# A nanobody against a Streptomyces antibiotic biosynthesis monooxygenase

The surface this nanobody covers on the Streptomyces antibiotic biosynthesis monooxygenase combines strands, helices and loops, with aromatic, aliphatic and charged side chains. Every structure and effect here is computed, and none comes from measurement.

Target: MSTAPAPLPVVDRDDSGVTVLNRWVTAPPEEQRALADAVLAAWSRGEWPAGLLAVHTFVSTSGDTVFGWEQWTGDEALRAFGTAGGAGGVHAGGLGDAERAGRAGLDARIAAAAGGAQGPEPLLCRPHRSSVTGTRDVPTCIVITTFAFEEAAAARAWSDAVCHADATQPEPTPGGISRHFLIGLDGTQVLNYSEWLDEESHRTFLENPAQTPEWRKVEEFTGLTHGPGRRCRPHGGLTAPGGTAA

Starting nanobody: QVQLVETGGGLVQAGGSLRLSCVASGGTLSSYNMGWFRQAPGKERDFVAGILWSDDFIYYQDSVKGRFTISRDNAKNTVYLQMNSLKPEDTAVYYCKASTGPFSLYSEGNAVWGRGTLVTVSS

Predicted starting complex, target first:
Amino acid sequence: MSTAPAPLPVVDRDDSGVTVLNRWVTAPPEEQRALADAVLAAWSRGEWPAGLLAVHTFVSTSGDTVFGWEQWTGDEALRAFGTAGGAGGVHAGGLGDAERAGRAGLDARIAAAAGGAQGPEPLLCRPHRSSVTGTRDVPTCIVITTFAFEEAAAARAWSDAVCHADATQPEPTPGGISRHFLIGLDGTQVLNYSEWLDEESHRTFLENPAQTPEWRKVEEFTGLTHGPGRRCRPHGGLTAPGGTAA
Amino acid sequence: QVQLVETGGGLVQAGGSLRLSCVASGGTLSSYNMGWFRQAPGKERDFVAGILWSDDFIYYQDSVKGRFTISRDNAKNTVYLQMNSLKPEDTAVYYCKASTGPFSLYSEGNAVWGRGTLVTVSS
Repeated sequence: MSTAPAPLPVVDRDDSGVTVLNRWVTAPPEEQRALADAVLAAWSRGEWPAGLLAVHTFVSTSGDTVFGWEQWTGDEALRAFGTAGGAGGVHAGGLGDAERAGRAGLDARIAAAAGGAQGPEPLLCRPHRSSVTGTRDVPTCIVITTFAFEEAAAARAWSDAVCHADATQPEPTPGGISRHFLIGLDGTQVLNYSEWLDEESHRTFLENPAQTPEWRKVEEFTGLTHGPGRRCRPHGGLTAPGGTAA
Repeated sequence: QVQLVETGGGLVQAGGSLRLSCVASGGTLSSYNMGWFRQAPGKERDFVAGILWSDDFIYYQDSVKGRFTISRDNAKNTVYLQMNSLKPEDTAVYYCKASTGPFSLYSEGNAVWGRGTLVTVSS
């Protein structure tokens, strides 16, 4: 089994059943890239888990955050990785923490390299809906934001409304490449992963929201609160041998 | 519902500085989009500066860029506007706005406004 580097995940791939977003807070900011490198290195040193499709990392433009993005075929594969290497995190005799299989071993390898970073803080979610322009432009700015809704039905409805607003506006959003919505396992959290030509394009979107009735409906939704959000640059990734279907 | 109170307005000479504060009560600002707007006499209320739910997401009206700085202190539940190099055309009532809109400050149905603080810049 071999892995190949890839700069960005294929978020709307059909075979992804569950995604894990991990967040680390780095202090000081100069350790951000070193941590992102360490995360990928930690995945590379272990045997590639069954059912893991891809791992990607992102570094925030603010300098204080690293995101890890794991795509899994489903819950069973993710759970098996979580319990590999021993129940409850107990060491097998004679093995050091960093040599353990599964999530515990991965976490130990990252912690050994991470310095003072705090995390990971995980969010488990499922792909829900995407709005993709089909442009060949290469994104240089990735925006990762999260929202919490009081009601699960509202989380789905809002995500659908955003995609509908994109599809019905008279002109494409300048510099917008894609939006991908994933919904947390309890149904109330929304992860918005979006790809932009550059940071200026995203800033312009925030400063000049479209005035269509559909976008107004999106902005007038209630019963939500914002979670963490950052602009990021792509950093790197690893994909399962055999890659995506072609 | 969150309530907003602006302070720090006053009379200042051109070239001077003021710092406005917007203190929230009845809620926490850590997940709100926050902004400053201003209304000159006889004019419509106009955007000045915004700091959205993420501190990465800050933006300014072109006429104040480089002179004004918006910031947030979540521990004090307060948003600030540092205004430097003030000009007579900056004279206005300055309003703080809080919004839970998903992407911007322009949601009307999710908005709370402060009562305003007057800034007068003399020549």

Numbering is sequential along each chain, without an antibody scheme. All mutations are in the binder, and each variant is compared with the template, the best design so far.

## Aromatic contacts of CDR2 and CDR3

The binder's Phe103, in CDR3, sits against the target's Trp158, Val162, Phe205, Trp215, Val218 and Glu219, while Tyr106 meets the target's Pro209. Is p.Phe103Ala/p.Tyr106Pro a predicted upgrade for binding?

No, it is a large downgrade, with no reliable placement on the target. Alanine probably leaves the hydrophobic pocket unfilled, though proline could also distort the loop.

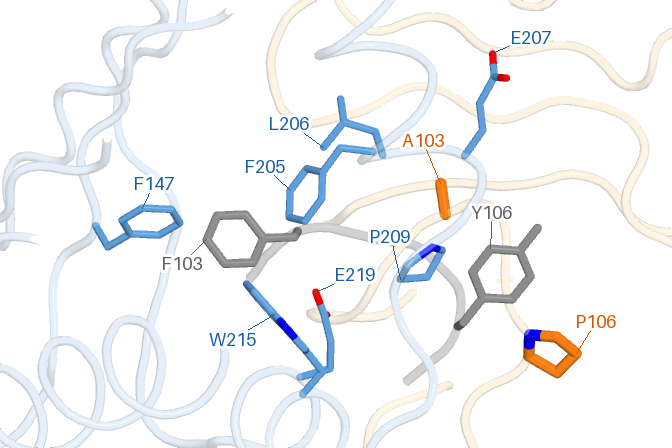
p.Phe103Ala/p.Tyr106Pro laid onto the template's pose near Phe205, Pro209 and Trp215, with old side chains gray, new ones orange and target residues blue. The close-ups each come from a single predicted structure, whose polar contacts are dashed; the text follows the consensus of the predictions, so the two can differ.

Trp53, in CDR2, rests on the target's Thr145, Phe147 and His226. Say we introduce p.Trp53Arg: does the model give a gain, a loss or no real change?

A loss. Arginine keeps only His226, and neighboring Ser54 and Asp56 lose hydrogen bonds to the target's Gly229–Arg231 strand. The broad ring probably covers this patch better than a flexible, charged chain.

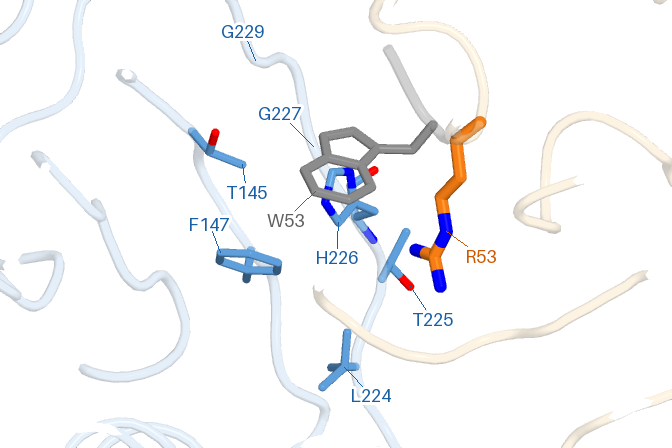
p.Trp53Arg beside the target's Thr145, Phe147 and His226.

Return to the binder's Phe103 in its pocket and Tyr106 against Pro209. Does p.Phe103Ser/p.Tyr106Phe send predicted binding up, down or nowhere?

Far down, again without a dependable docked structure. Since position 106 stays aromatic, suspicion falls on the small, polar serine, although neither mutation is tested alone.

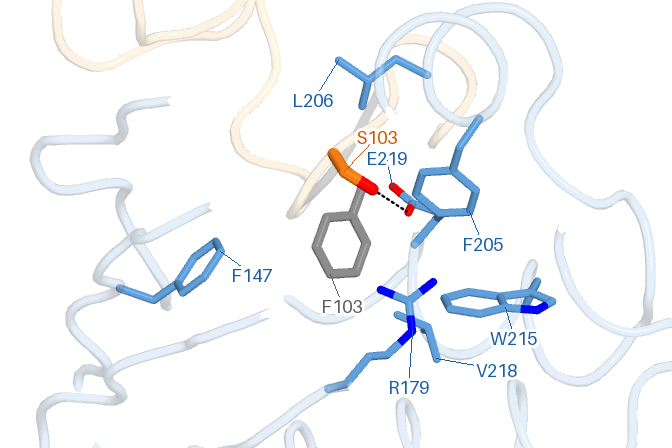
p.Phe103Ser among the target's Phe205, Trp215 and Val218.

## The helical face and the strand edge

Tyr59, in CDR2, leans on the target's helical Glu207. Would p.Tyr59His be a gain or a loss in modelled binding?

A loss. Histidine touches Arg203 and Leu206 as well as Glu207, but the binder's Phe57, Pro102 and Gly109 each give up a contact. The more polar ring may seat both loops less well.

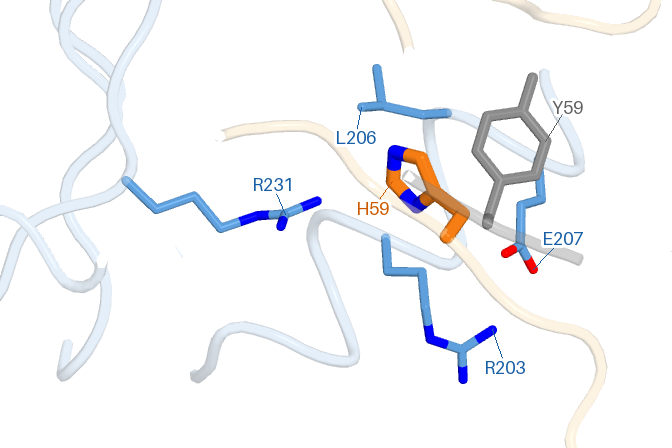
p.Tyr59His near the target's Arg203, Leu206 and Glu207.

Gly109, in CDR3, hydrogen-bonds through its backbone to the target's Glu220. Should we expect p.Gly109Arg to change binding or leave it intact?

Leave it about intact, so the template stays. Arginine lies against Glu220 without a salt bridge, and the backbone bond disappears, perhaps an even trade.

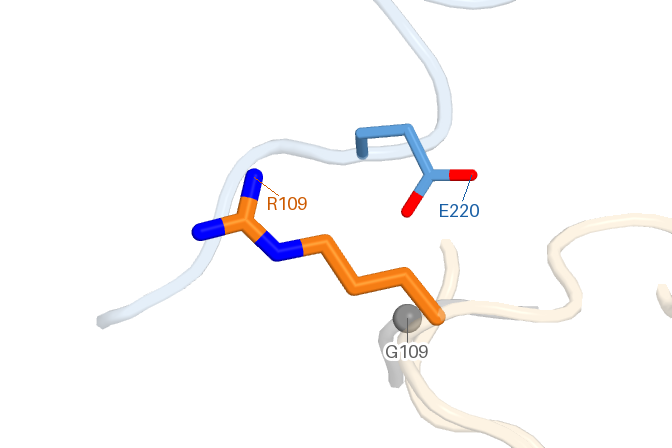
p.Gly109Arg beside the target's Glu220.

Ser31, in CDR1, grazes the target's His226. Asp56, in CDR2, forms a salt bridge with its Arg230 and hydrogen bonds with Arg231. Is p.Ser31Lys/p.Asp56Pro predicted to bind less well than the template?

Yes, less well. Lysine finds no lasting partner, proline only brushes Gly229 and Arg230, and the binder's Ser54 loses its hydrogen bonds. Proline, lacking both a carboxylate and a backbone NH, is the likelier cause.

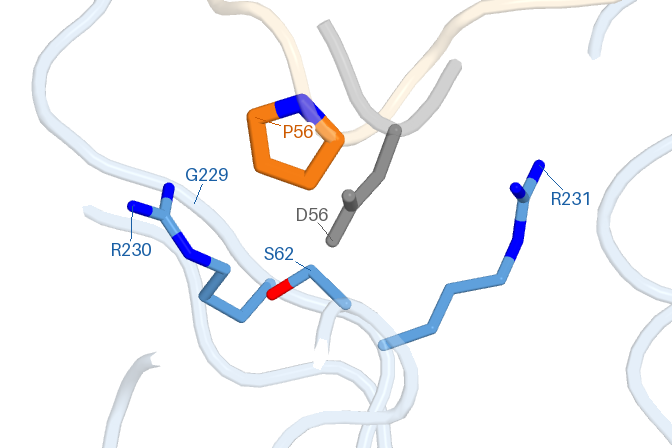
p.Asp56Pro beside the target's Gly229, Arg230 and Arg231.

The binder's Tyr59 still faces the target's acidic Glu207. Is p.Tyr59Arg an upgrade in the prediction?

No, a downgrade. Arginine touches Glu207 but forms no salt bridge, so its charge may bring a desolvation cost with little return.

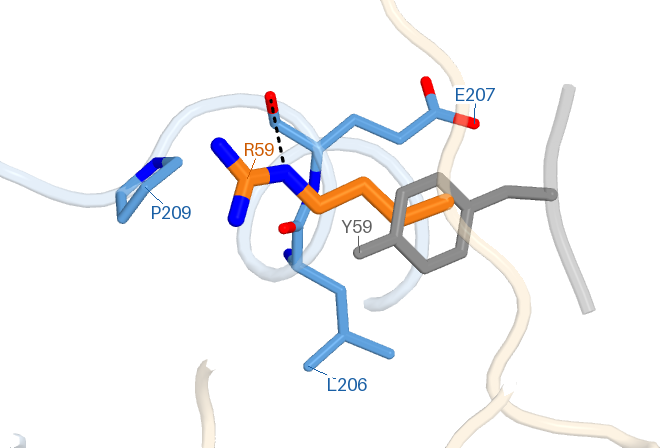
p.Tyr59Arg near the target's Leu206, Glu207 and Pro209.

Suppose p.Gly109Ala replaces the glycine whose backbone bonds to the target's Glu220. Is the computed result a gain, a loss or no real change?

A gain, and this variant becomes the template. Alanine keeps the bond and nestles against Glu220 and Thr222, while the binder's Asn110 gains a hydrogen bond to Thr222's backbone. A methyl group may steady the loop without arginine's bulk. The gain comes despite losing the Asp56–Arg230 salt bridge and Pro102's bond to His226.

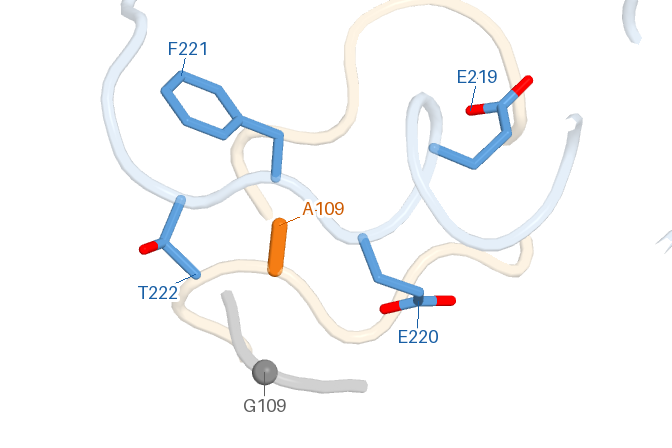
p.Gly109Ala near the target's Glu220 and Thr222, with the old binder laid onto the new pose.

## The hydrophobic pocket and its rim

The binder's Pro102 now touches the target's Phe147, Trp158, Val218, Glu219 and Leu224, while Phe103 fills the pocket and bonds to Glu219. Up, down or flat: what is predicted for p.Pro102Ala/p.Phe103Pro?

Down. Alanine retains only Phe147 and Trp158, and proline loses Trp158, Val162 and the Glu219 bond. Binder residues 108 and 109 also release Glu220. The smaller pair probably underfills the pocket, and the returning Asp56 salt bridge does not compensate.

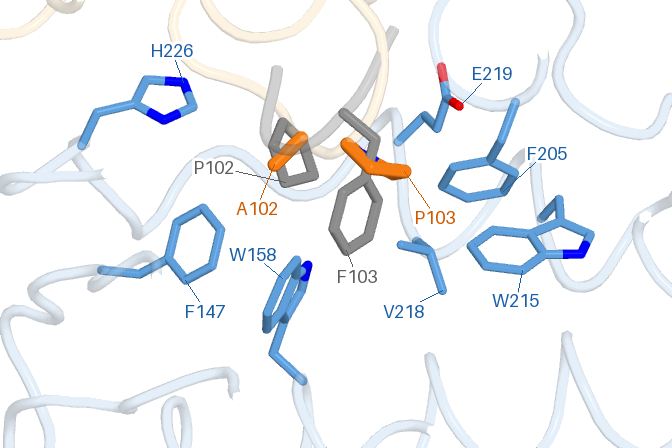
p.Pro102Ala/p.Phe103Pro among the target's Phe147, Trp158, Phe205 and Trp215.

The binder's Asp56 touches the target's Ser62 and bonds to Arg231. Ser104, in CDR3, touches Pro209 and bonds through its backbone to Glu219. Would p.Asp56Glu/p.Ser104Val be a predicted gain or loss?

A large loss. Glutamate keeps the Arg231 bonds and adds bonds to Ser62, while valine touches Pro209 and Glu219 but loses the backbone bond. Its branched side chain may strain the loop, though the contacts hardly explain so steep a drop.

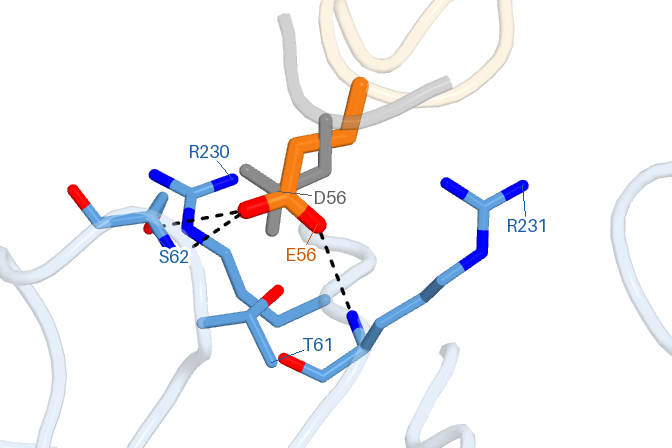
p.Asp56Glu near the target's Ser62, Arg230 and Arg231.

The binder's Pro102 lines the pocket by the target's Phe147 and Trp158. Should p.Pro102Leu be expected to leave binding intact or change it?

Change it, for the worse. Leucine reaches Val162, Phe205 and Trp215, which are Phe103's partners in the template, and CDR2 loses contacts along Gly229–Arg231. This suggests a shifted loop that proline's rigid ring had held in place.

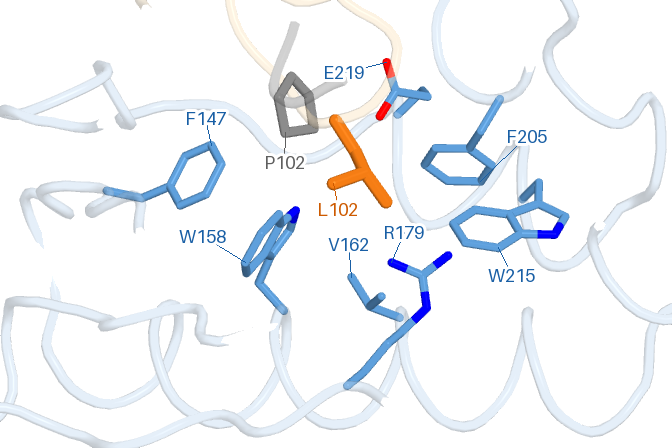
p.Pro102Leu among the target's Val162, Phe205 and Trp215.

## Around the target's Leu206 and Glu220

In CDR2, Leu52 touches the target's Leu206, while Tyr59 now spans Arg203, Leu206 and Glu207 and hydrogen-bonds to Arg231. Does the model have p.Leu52Phe/p.Tyr59Met binding less well than the template?

No, it is predicted to bind better, and becomes the template. Phenylalanine stays on Leu206, methionine covers Leu206 and Glu207, and the binder's Trp53 regains Phe147. Nonpolar packing around Leu206 plausibly outweighs the lost hydrogen bond, but neither mutation can take sole credit.

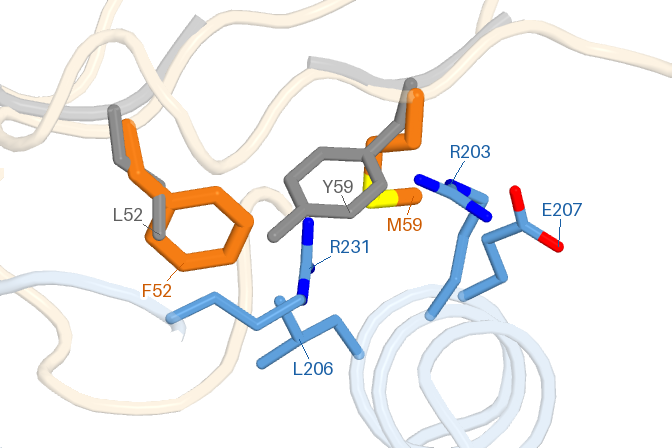
p.Leu52Phe/p.Tyr59Met near the target's Leu206 and Glu207.

The binder's Trp53 covers the target's Thr145, Phe147 and His226 and now bonds to Gly227's backbone. Met59 lies on Leu206 and Glu207. Is p.Trp53Leu/p.Met59Tyr a predicted upgrade?

No, a large downgrade. Leucine keeps the packing partners but lacks the indole NH to bond with Gly227. Tyrosine recovers its earlier contacts, yet CDR3 loses hydrogen bonds to Glu220 and Thr222. Losing tryptophan probably matters, as it did with arginine, though the reversion may contribute.

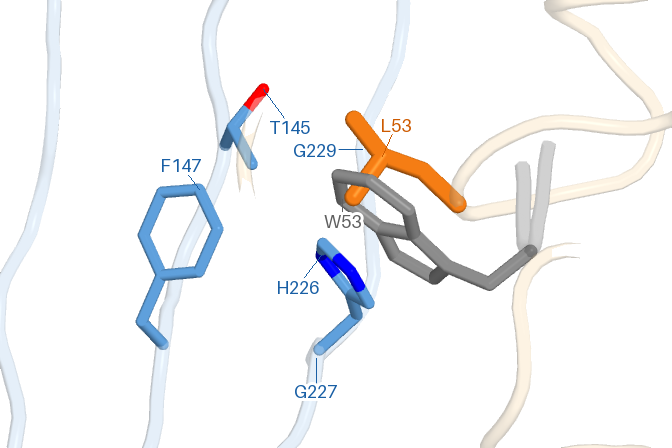
p.Trp53Leu beside the target's Phe147, His226 and Gly227.

The binder's Met59 still covers the target's Leu206 and Glu207, while Leu105, in CDR3, has no persistent target contact. Say we build p.Met59Ile/p.Leu105Ile: a modelled gain, a loss or no real change?

A gain, which is carried forward. Ile59 keeps both partners and Ile105 stays off the target. Framework Lys65 gains a salt bridge to Glu207, and the binder's Phe57 reaches Val143. A compact side chain at 59 may make room for the lysine, but an indirect effect of Ile105 remains possible.

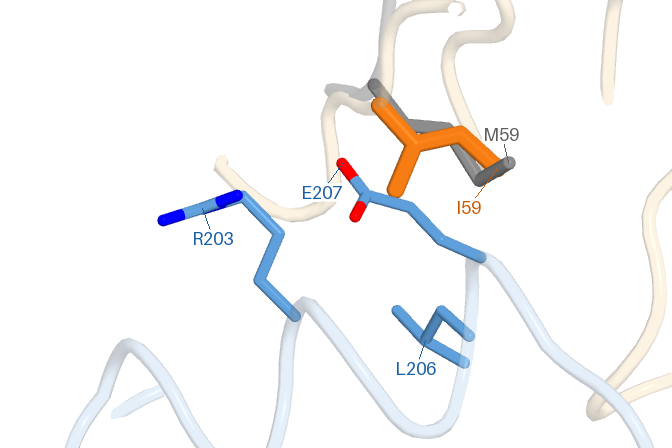
p.Met59Ile near the target's Arg203, Leu206 and Glu207.

Glu108, in CDR3, bonds through its backbone to the target's Glu220. Does p.Glu108Lys move predicted binding up or down, or leave it flat?

Flat, and the template stays. Lysine keeps the bond and touches Glu220 without a salt bridge. Charge probably matters little when the backbone makes the link.

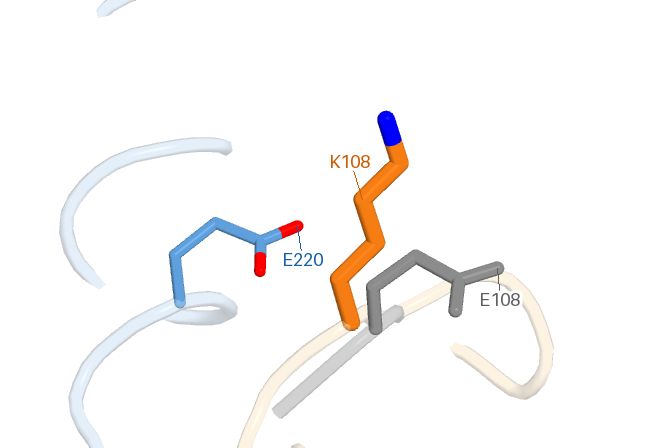
p.Glu108Lys beside the target's Glu220.

## What this surface asks of a binder

The best design carries p.Leu52Phe/p.Tyr59Ile/p.Leu105Ile/p.Gly109Ala. It is predicted to bind far better than the starting nanobody, with a confidently modelled interface.

Final nanobody: QVQLVETGGGLVQAGGSLRLSCVASGGTLSSYNMGWFRQAPGKERDFVAGIFWSDDFIIYQDSVKGRFTISRDNAKNTVYLQMNSLKPEDTAVYYCKASTGPFSIYSEANAVWGRGTLVTVSS

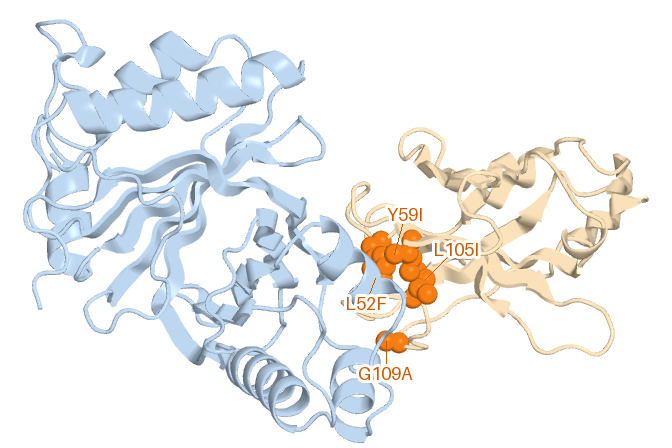
The final complex, with the target pale blue, the binder pale orange and side chains that differ from the start as orange spheres.

The predictions favor two aromatic anchors on the binder: Phe103 in the target's Trp158–Phe205–Trp215 pocket, with rigid Pro102 alongside, and Trp53 over Thr145, Phe147 and His226. Around the target's Leu206, they favor nonpolar side chains, with Phe52, the never-varied Phe57 and an aliphatic residue at 59. They also favor retaining Asp56 against Arg231, Ser104 against Glu219, and a small alanine at 109 beside Glu220 and Thr222.

The predictions argue against shrinking the anchors, replacing Pro102, or putting histidine or arginine at 59. Positive charges introduced opposite the target's glutamates bring no predicted gain, and around Glu219 and Glu220 the models favor preserving the binder's backbone hydrogen bonds.